A glycine sits partway along a helix of our target, and because it has no side chain, it leaves room on the surface beside a pair of phenylalanines. The target is a DUF3572 domain-containing protein from Microvirga, and we are going to compare variants of a nanobody designed against this site.

Here is the target: MTETFQGRVIAGRGDAESIAIQVLNFIVVDVDRIIQFLNITGLQPETIRASARSSQFLLGVLEYVAKDDDLLKAIDHELKIRPAAILAAIVHLSPEPEEKPLDKKVASTPQLPRRNLFQ

And here is the starting nanobody: EVQLVESGGGLVQPGGSLRLSCAASGFTLSVFDYIGWVRRAPGKGEELVARISLILSKTYYADSVKGRFTISADISKNTAYLQMNSLRVEDTAVYYCARQRYESFTGTWSEIWGQGTLVTVSS

The two are predicted to dock like this:
């Protein structure tokens, strides 16, 4: 992950979270963008305020914009945050595959119970 | 209808090859998805055979299949694949594909499973 943000290499979660917060702010200050965001995600406005520092919520914001080419172009133009930087931020905030939830009934020995990976 | 459909299973001799497909219907595979193949041999539990994450550019293979099996996905065809080479009798199993997605706004994992395709390796 060698993409840059404000002339710095994206070094970790702190930089990724900063990008995500700027992207969130870009959405919420524009009436049309926030209305569309709430409609598509089904979130309440109160949830945004309560969750704005949550890495899991911020990951969702980045995933939302990453699916919309026009929004990516607008972010690049207005914030100078390239789509590659958004993708790098997503990678830094994504849960590790080995740490995703498993059925708590799984034995202590590493084994593959029925659908423990994919319930 | 949201579903995954496996195909490509069948009877093959030891040393042979098969290519399994896992086609998504009613939804779109994404680079944010984890796609995996799990097998269940007769009388045995489930084994994770392979898993791919396109966004992380990572693959996992069980030790029993490393060097012989290759997982891939083609998002444009909404399909994942498992190429199985140098097949052995112990590879005989029902093979299931699954998609797992982290739902960031709820903090939960969601899964879609296929119905399975039978692979029989026998002389």
């Amino acid at each position: 992950m060698t993409e840059t943000f404000q002339g710095r290499v994206i070094a970790g979660r702190g930089d990724a979270e900063s990008i995500a917060i700027q992207v969130l702010n870009f959405i919420v200050v524009d009436v049309d963008r926030i209305i569309q965001f709430l409609n598509i995600t089904g979130l309440q406005p109160e949830t945004i305020r309560a969750s704005a520092r949550s890495s899991q919520f911020l990951l969702g914001v980045l995933e939302y914009v990453a699916k919309d080419d026009d929004l990516l172009k607008a972010i690049d133009h207005e914030l100078k945050i390239r789509p590659a930087a958004i993708l790098a931020a997503i990678v830094h905030l994504s849960p590790e595959p080995e740490e995703k939830p498993l059925d708590k009934k799984v034995a202590s020995t590493p084994q593959l119970p029925r659908r423990n990976l994919f319930q | 209808e949201v579903q995954l459909v496996e195909s490509g299973g069948g009877l093959v001799q030891p040393g042979g090859s098969l290519r399994l497909s896992c086609a998504a219907s009613g939804f779109t595979l994404s680079v944010f998805d984890y796609i995996g193949w799990v097998r269940r041999a007769p009388g045995k539990g489930e084994e994770l055979v392979a898993r791919i994450s396109l966004i992380l550019s990572k693959t996992y293979y069980a030790d029993s299949v490393k060097g012989r099996f290759t997982i891939s996905a083609d998002i444009s065809k909404n399909t994942a694949y498992l190429q199985m080479n140098s097949l052995r009798v112990e590879d005989t199993a029902v093979y299931y594909c699954a998609r797992q997605r982290y739902e960031s706004f709820t903090g939960t994992w969601s899964e879609i499973w296929g119905q399975g395709t039978l692979v029989t390796v026998s002389s």

Every structure and outcome here is a computed prediction, and real binding may differ. Residues are numbered sequentially along each chain, with no antibody numbering scheme.

Our glycine is the target's Gly60. The nanobody's CDR3 loop covers it and its hydrophobic neighbours, while CDR1 and CDR2 reach the target's helix bearing Ile90 and Val91, and the stretch from Pro95 to Pro97. Each mutant is made from, and compared with, the best design so far, which we call the template.

We begin with Q100I/W109S, in CDR3. The binder's Gln100 rests against the target's Lys100, and its Trp109 against the target's Pro95, Lys100 and Pro101. This mutant underperforms in silico, so the template stays. No reliable pose emerges. Serine probably cannot replace the broad face that tryptophan offers to prolines, though the two mutations are not separated here.

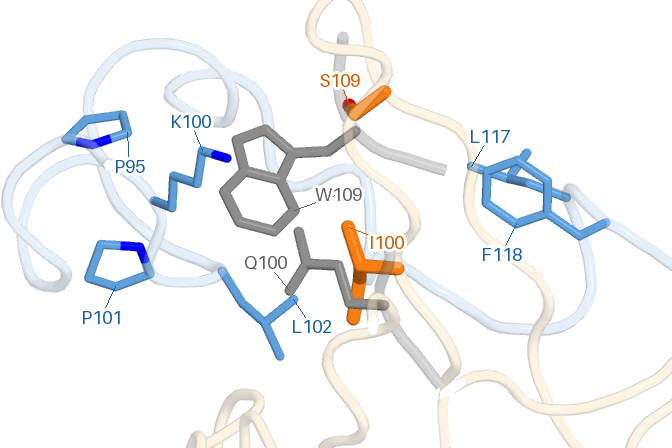
Q100I/W109S near the target's Pro95, Lys100 and Pro101, with old side chains in gray, new ones in orange and target residues in blue. Each close-up shows one of several predicted models, with close polar atoms joined by dashes; the text counts only contacts that most of the models share.

Now take S104P. The binder's Ser104 touches the target's Leu59 and hydrogen-bonds to its Glu63. The mutation is predicted to improve binding, and it joins the template. In a shifted pose, the proline lies against the target's Leu59 and Gly60 and makes a backbone hydrogen bond to its Gln56, while the binder's Trp109 leaves the target's Lys100. A compact ring plausibly suits the space over the glycine, and it may also stiffen CDR3.

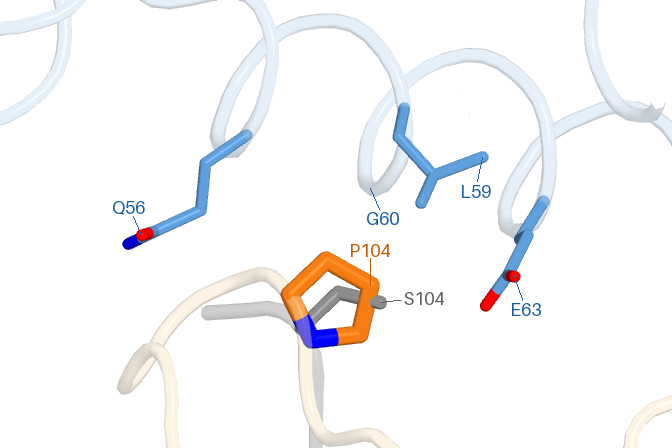
S104P beside the target's Gln56, Leu59, Gly60 and Glu63.

Y34F/L56I involves the other two loops. In CDR1, Tyr34 hydrogen-bonds to the backbone of the target's Pro95 and leans on its Pro97; in CDR2, Leu56 meets the target's Val91. The pair is predicted to impair binding severely, and we set it aside. One mutation removes a hydroxyl and the other moves a branch point, but with no trustworthy pose, the contacts do not explain so large a loss.

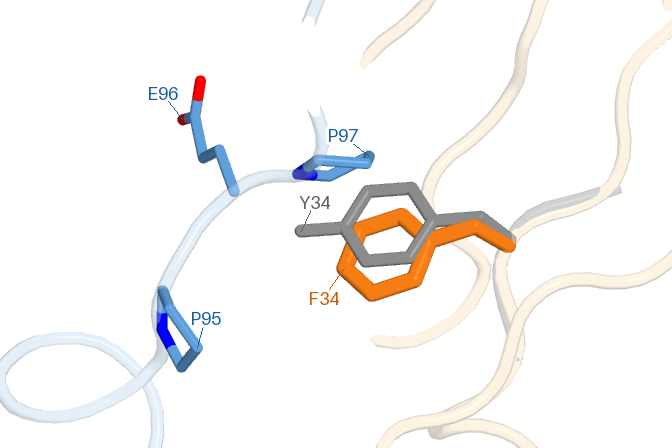
Y34F laid onto the template's pose, with the target's Pro95, Glu96 and Pro97.

What about Y102L/F105L? In the template, the binder's Tyr102 hydrogen-bonds to the target's Gln56 and touches its Leu59 and Pro95. The binder's Phe105 sits among the target's Phe37, Thr41, Leu43, Phe57 and Gly60. In silico, the mutant underperforms by a wide margin and cannot be placed with confidence. Leucine is still hydrophobic, so greasiness alone seems insufficient at one or both positions.

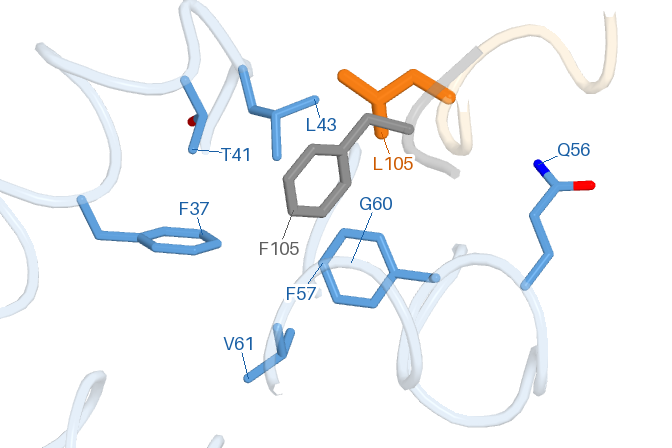
F105L overlaid on the template's pose, among the target's Phe37, Leu43, Phe57 and Gly60.

F32Y adds a hydroxyl to a CDR1 ring that lies against the target's Glu63, Lys67 and Ile90. Predicted binding is about the same, and the template keeps phenylalanine. The tyrosine has the same partners. As the pose adjusts, the binder's Ile55 reaches the target's Leu87, and the binder's Pro104 loses its hydrogen bond to the target's Gln56. The ring appears to do the work, with no net gain from the hydroxyl.

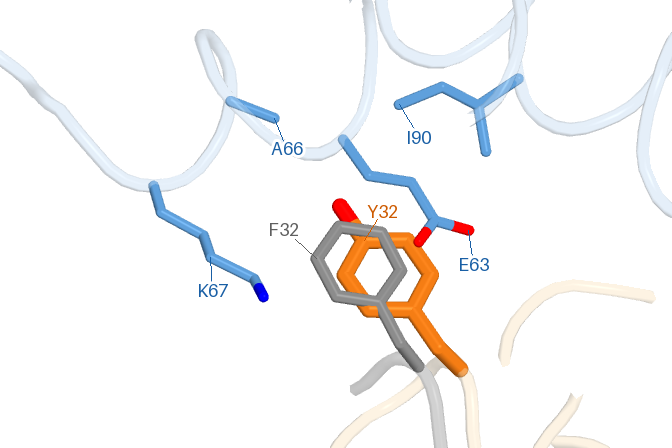
F32Y with the target's Glu63, Ala66, Lys67 and Ile90.

F32K/W109F replaces that same CDR1 ring along with the binder's Trp109, which now rests on the target's Pro95. These mutations are predicted to impair binding greatly, and no dependable complex results. You might expect lysine to pair with the target's Glu63, but the target's Lys67 is also close. Lost ring packing, charge repulsion or the smaller side chain at binder position 109 could each contribute.

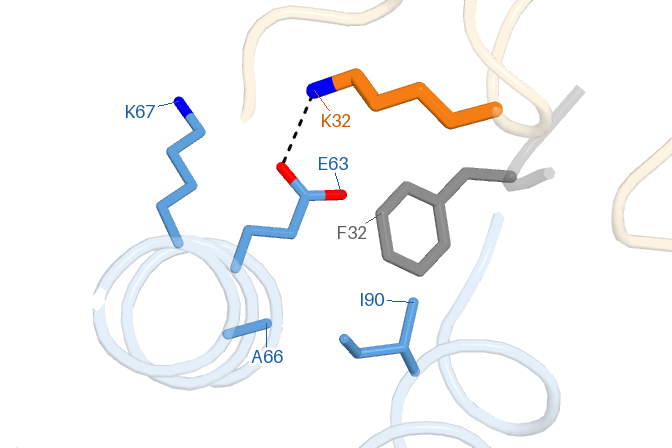
F32K near the target's Glu63, Ala66, Lys67 and Ile90.

Y102F removes just the hydroxyl from the binder's tyrosine that bonds to the target's Gln56 and contacts its Leu59 and Pro95. The mutant underperforms badly in silico, with no convincing pose. Here we have a single mutation that preserves the ring, so the natural inference is that the hydrogen bond matters, perhaps by holding CDR3 in register against the helix.

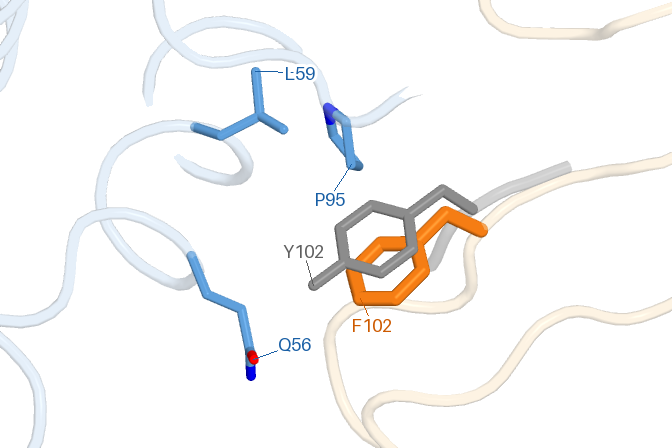
Y102F placed on the template's pose, beside the target's Gln56, Leu59 and Pro95.

Consider F105L/E111Y. The binder's Phe105 occupies the hydrophobic patch around our glycine, whereas its Glu111 only grazes the target's Pro110. The combination is predicted to impair binding sharply, and the nanobody's placement becomes uncertain. Both mutants carrying F105L fare poorly, which suggests that leucine fills the patch less well than a flat ring, although neither tests it alone.

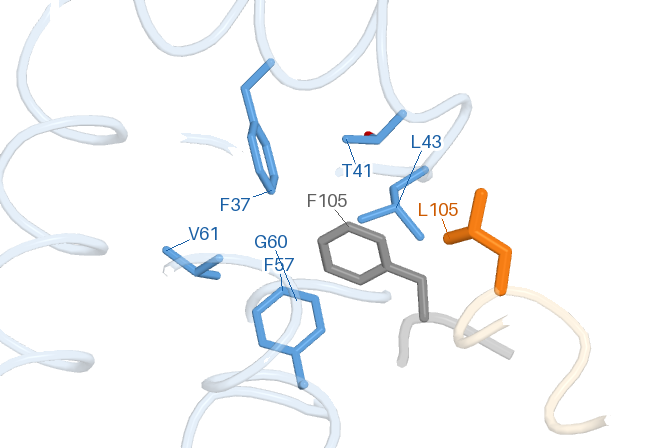
F105L superimposed on the template's pose, with the target's Phe37, Thr41, Phe57 and Val61.

R51H/F105T pairs another replacement of that phenylalanine with a change in CDR2, where Arg51 touches the target's Pro97 and hydrogen-bonds to the backbone of its Glu98. We get a mutant that underperforms heavily in silico and has no credible pose. Threonine is probably too small and polar for the patch, and histidine may not reach as far as arginine does.

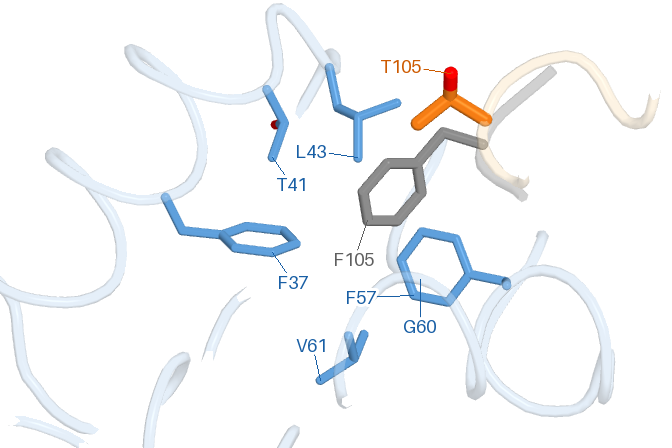
F105T laid onto the template's pose, facing the target's Phe37, Leu43, Phe57 and Gly60.

With F105Y/T106S, the ring in the patch gains a hydroxyl, and the binder's Thr106, which just brushes the target's Gln56, loses a methyl. This is predicted to impair binding drastically. There is no reliable structure to inspect, but burying a hydroxyl among hydrophobic side chains is usually costly. That is a plausible cause, though the serine may share the blame.

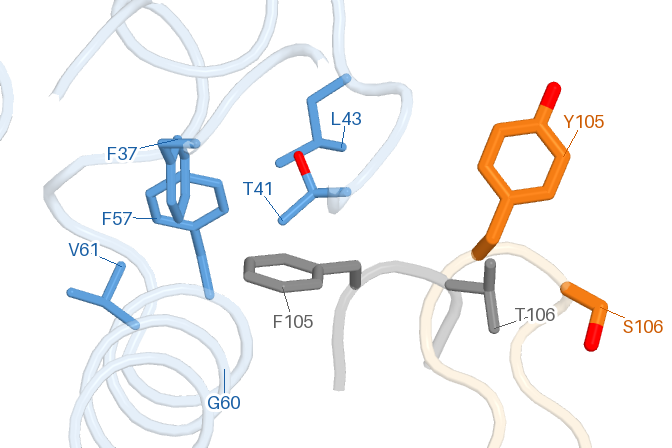
F105Y/T106S set on the template's pose, with the target's Phe37, Thr41, Leu43 and Phe57.

Next is S53R/Q100L. Ser53, in CDR2, has no consistent partner, and Gln100, in CDR3, now only skims the target's Phe118. The mutant outperforms the template in silico, and both mutations are carried forward. The arginine forms a salt bridge with the target's Glu96, and the leucine meets the target's Arg115 and Phe118. The pose moves, bringing the binder's Ile55 onto the target's Ile90 and taking the binder's Arg51 off the target's Pro97. The gain could come from the charge pair, the added packing or both.

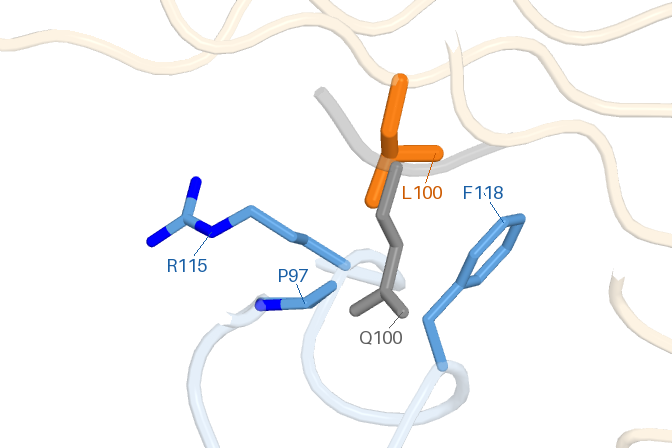
Q100L with the target's Pro97, Arg115 and Phe118.

From there we come to I55Y/Y102A. The binder's Ile55 lies on the target's Ile90 and Val91, while its Tyr102 bonds to the target's Gln56 and packs against that residue, Leu59 and Pro95. Together the mutations are predicted to impair binding strongly, leaving no dependable pose. Alanine loses both ring and hydroxyl, which may be explanation enough given Y102F, so we learn little about tyrosine at binder position 55.

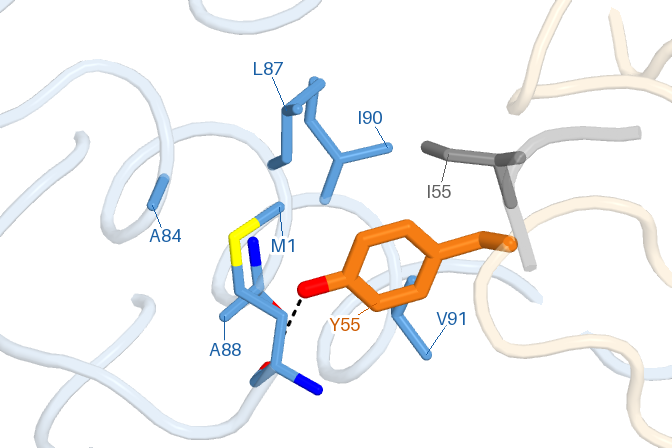
I55Y near the target's Leu87, Ala88, Ile90 and Val91.

Y34S shrinks the binder's Tyr34, which at this point hydrogen-bonds to the target's Glu96 and touches its Pro97 and Phe118. In silico the mutant is level with the template, which we keep. The pose shifts, and the serine makes no lasting contact. So this tyrosine appears dispensable in the present background, perhaps because the binder's Arg53 also holds the target's Glu96.

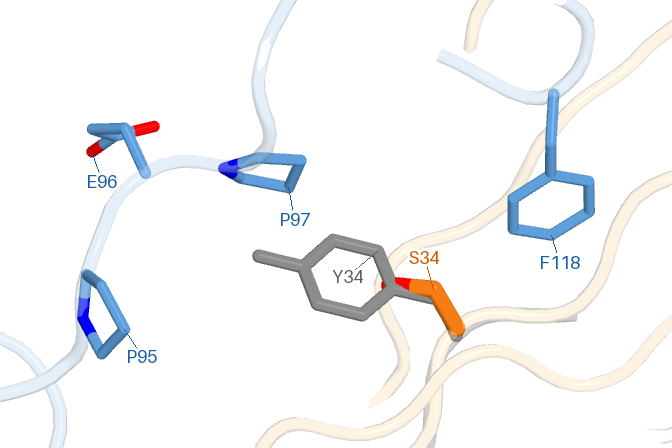
Y34S beside the target's Pro95, Glu96, Pro97 and Phe118.

L56F enlarges the CDR2 leucine that rests on the target's Val91. It leaves predicted binding essentially unchanged and is not adopted. The phenylalanine spreads over the target's Met1, Leu87, Ala88 and Val91. In the altered pose, the binder's Arg53 gains a hydrogen bond to the target's Ser94, and the binder's Trp113 meets the target's Pro113. These extra contacts bring no evident benefit, possibly because they are too exposed to add much.

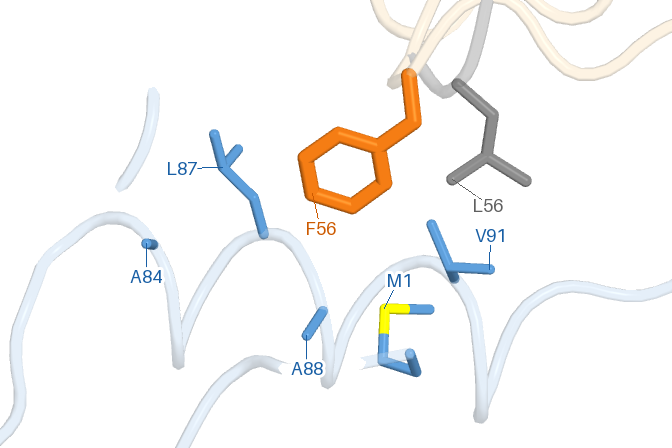
L56F with the target's Met1, Leu87, Ala88 and Val91.

F105H/G107Q takes us back to CDR3, where Phe105 nestles among the target's Phe37, Thr41, Leu43, Phe57 and Gly60, and the binder's Gly107 makes glancing contact with the target's Gln56. The mutant underperforms markedly in silico, with no pose we can trust, and the template stands. Histidine keeps a flat ring but is probably too polar for this patch. Replacing the binder's glycine could also strain the loop, and we cannot tell these effects apart.

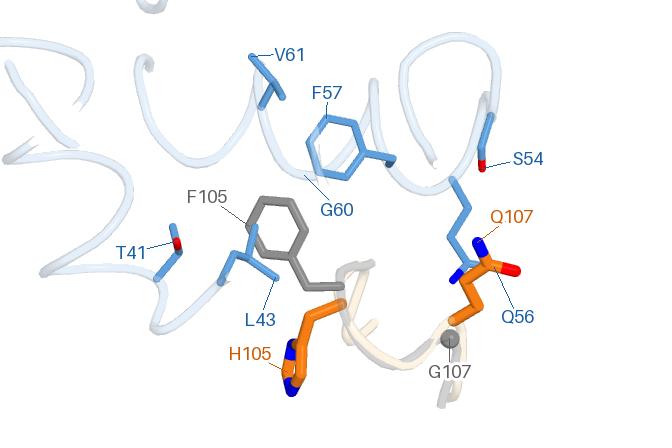
F105H/G107Q overlaid on the template's pose, with the target's Thr41, Leu43, Gln56, Phe57 and Gly60.

V31I/L56I lengthens the binder's Val31, a CDR1 residue with no steady hold on the target, and reshapes the CDR2 leucine that lies on the target's Val91. The pair is predicted to improve binding and enters the template. With another shift in pose, the binder's Ile31 lightly touches the target's Leu87, and the binder's Ile56 stays on the target's Val91. The contacts do not really explain the gain, and neither mutation can claim it alone. Notice that L56I also appears in a far poorer mutant, with a different partner and template.

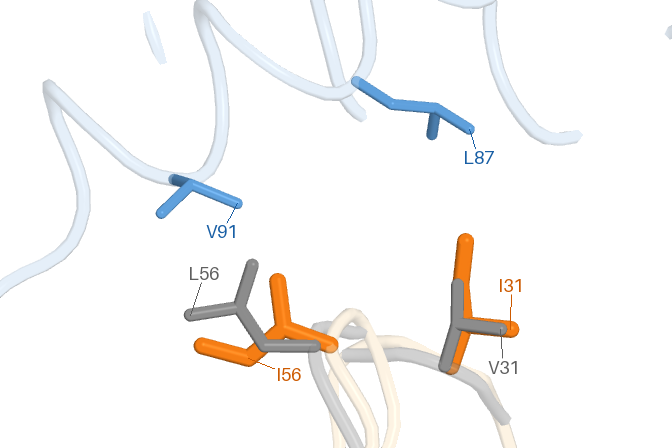
V31I/L56I beside the target's Leu87 and Val91.

L100I moves the branch point of the binder's Leu100, which now leans on the target's Pro97. Predicted binding holds steady, so leucine remains in the template. The pose shifts, the isoleucine finds no consistent partner, and the binder's Trp113 comes away from the target's Arg114. Those contacts therefore seem to contribute little.

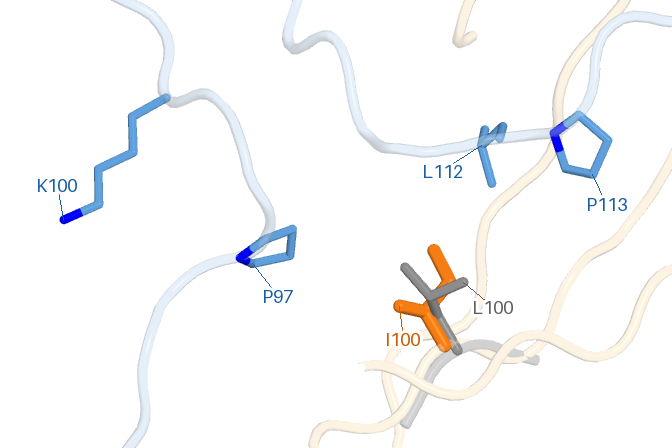
L100I near the target's Pro97, Lys100, Leu112 and Pro113.

That leaves V31I/S53R/L56I/Q100L/S104P as the best design of the series. It far outperforms the starting nanobody in silico, and its interface is predicted with confidence.

Here is its sequence: EVQLVESGGGLVQPGGSLRLSCAASGFTLSIFDYIGWVRRAPGKGEELVARIRLIISKTYYADSVKGRFTISADISKNTAYLQMNSLRVEDTAVYYCARLRYEPFTGTWSEIWGQGTLVTVSS

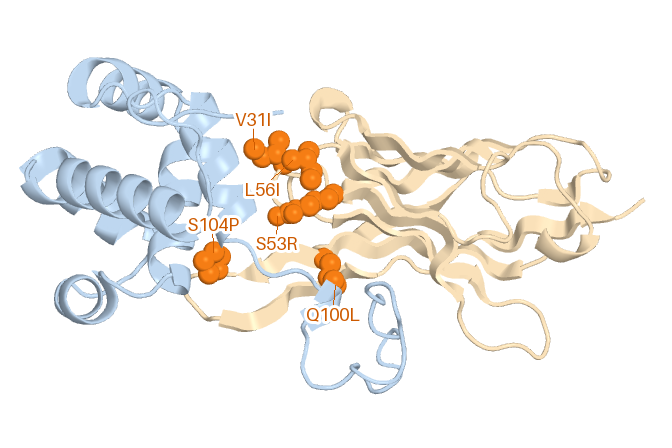
The whole final complex, with the target in pale blue, the binder in pale orange and the side chains of V31I/S53R/L56I/Q100L/S104P as orange spheres.

So what does this target want from a binder? The predictions favor an interface carried by three CDR3 residues. Phenylalanine at binder position 105 fills the target's patch of Phe37, Thr41, Leu43, Phe57 and Gly60. Tyrosine at 102 offers its hydroxyl to the target's Gln56, and proline at 104 fits over the target's Leu59 and Gly60.

Around that core, they favor an aromatic ring at binder position 32 and hydrophobic side chains at 55 and 56, facing the target's Ile90 and Val91. Tryptophan at 109, against the target's prolines, also looks worth keeping. Arginine at 53, opposite the target's Glu96, is favored together with leucine at 100, as are the isoleucines at 31 and 56, though each pair is supported only as a pair.

What should we avoid? The clearest warning is against removing the hydroxyl of the binder's Tyr102. The predictions also disfavor mutants with lysine at binder position 32, or with anything smaller or more polar than phenylalanine at 105, although those changes always come with a second mutation.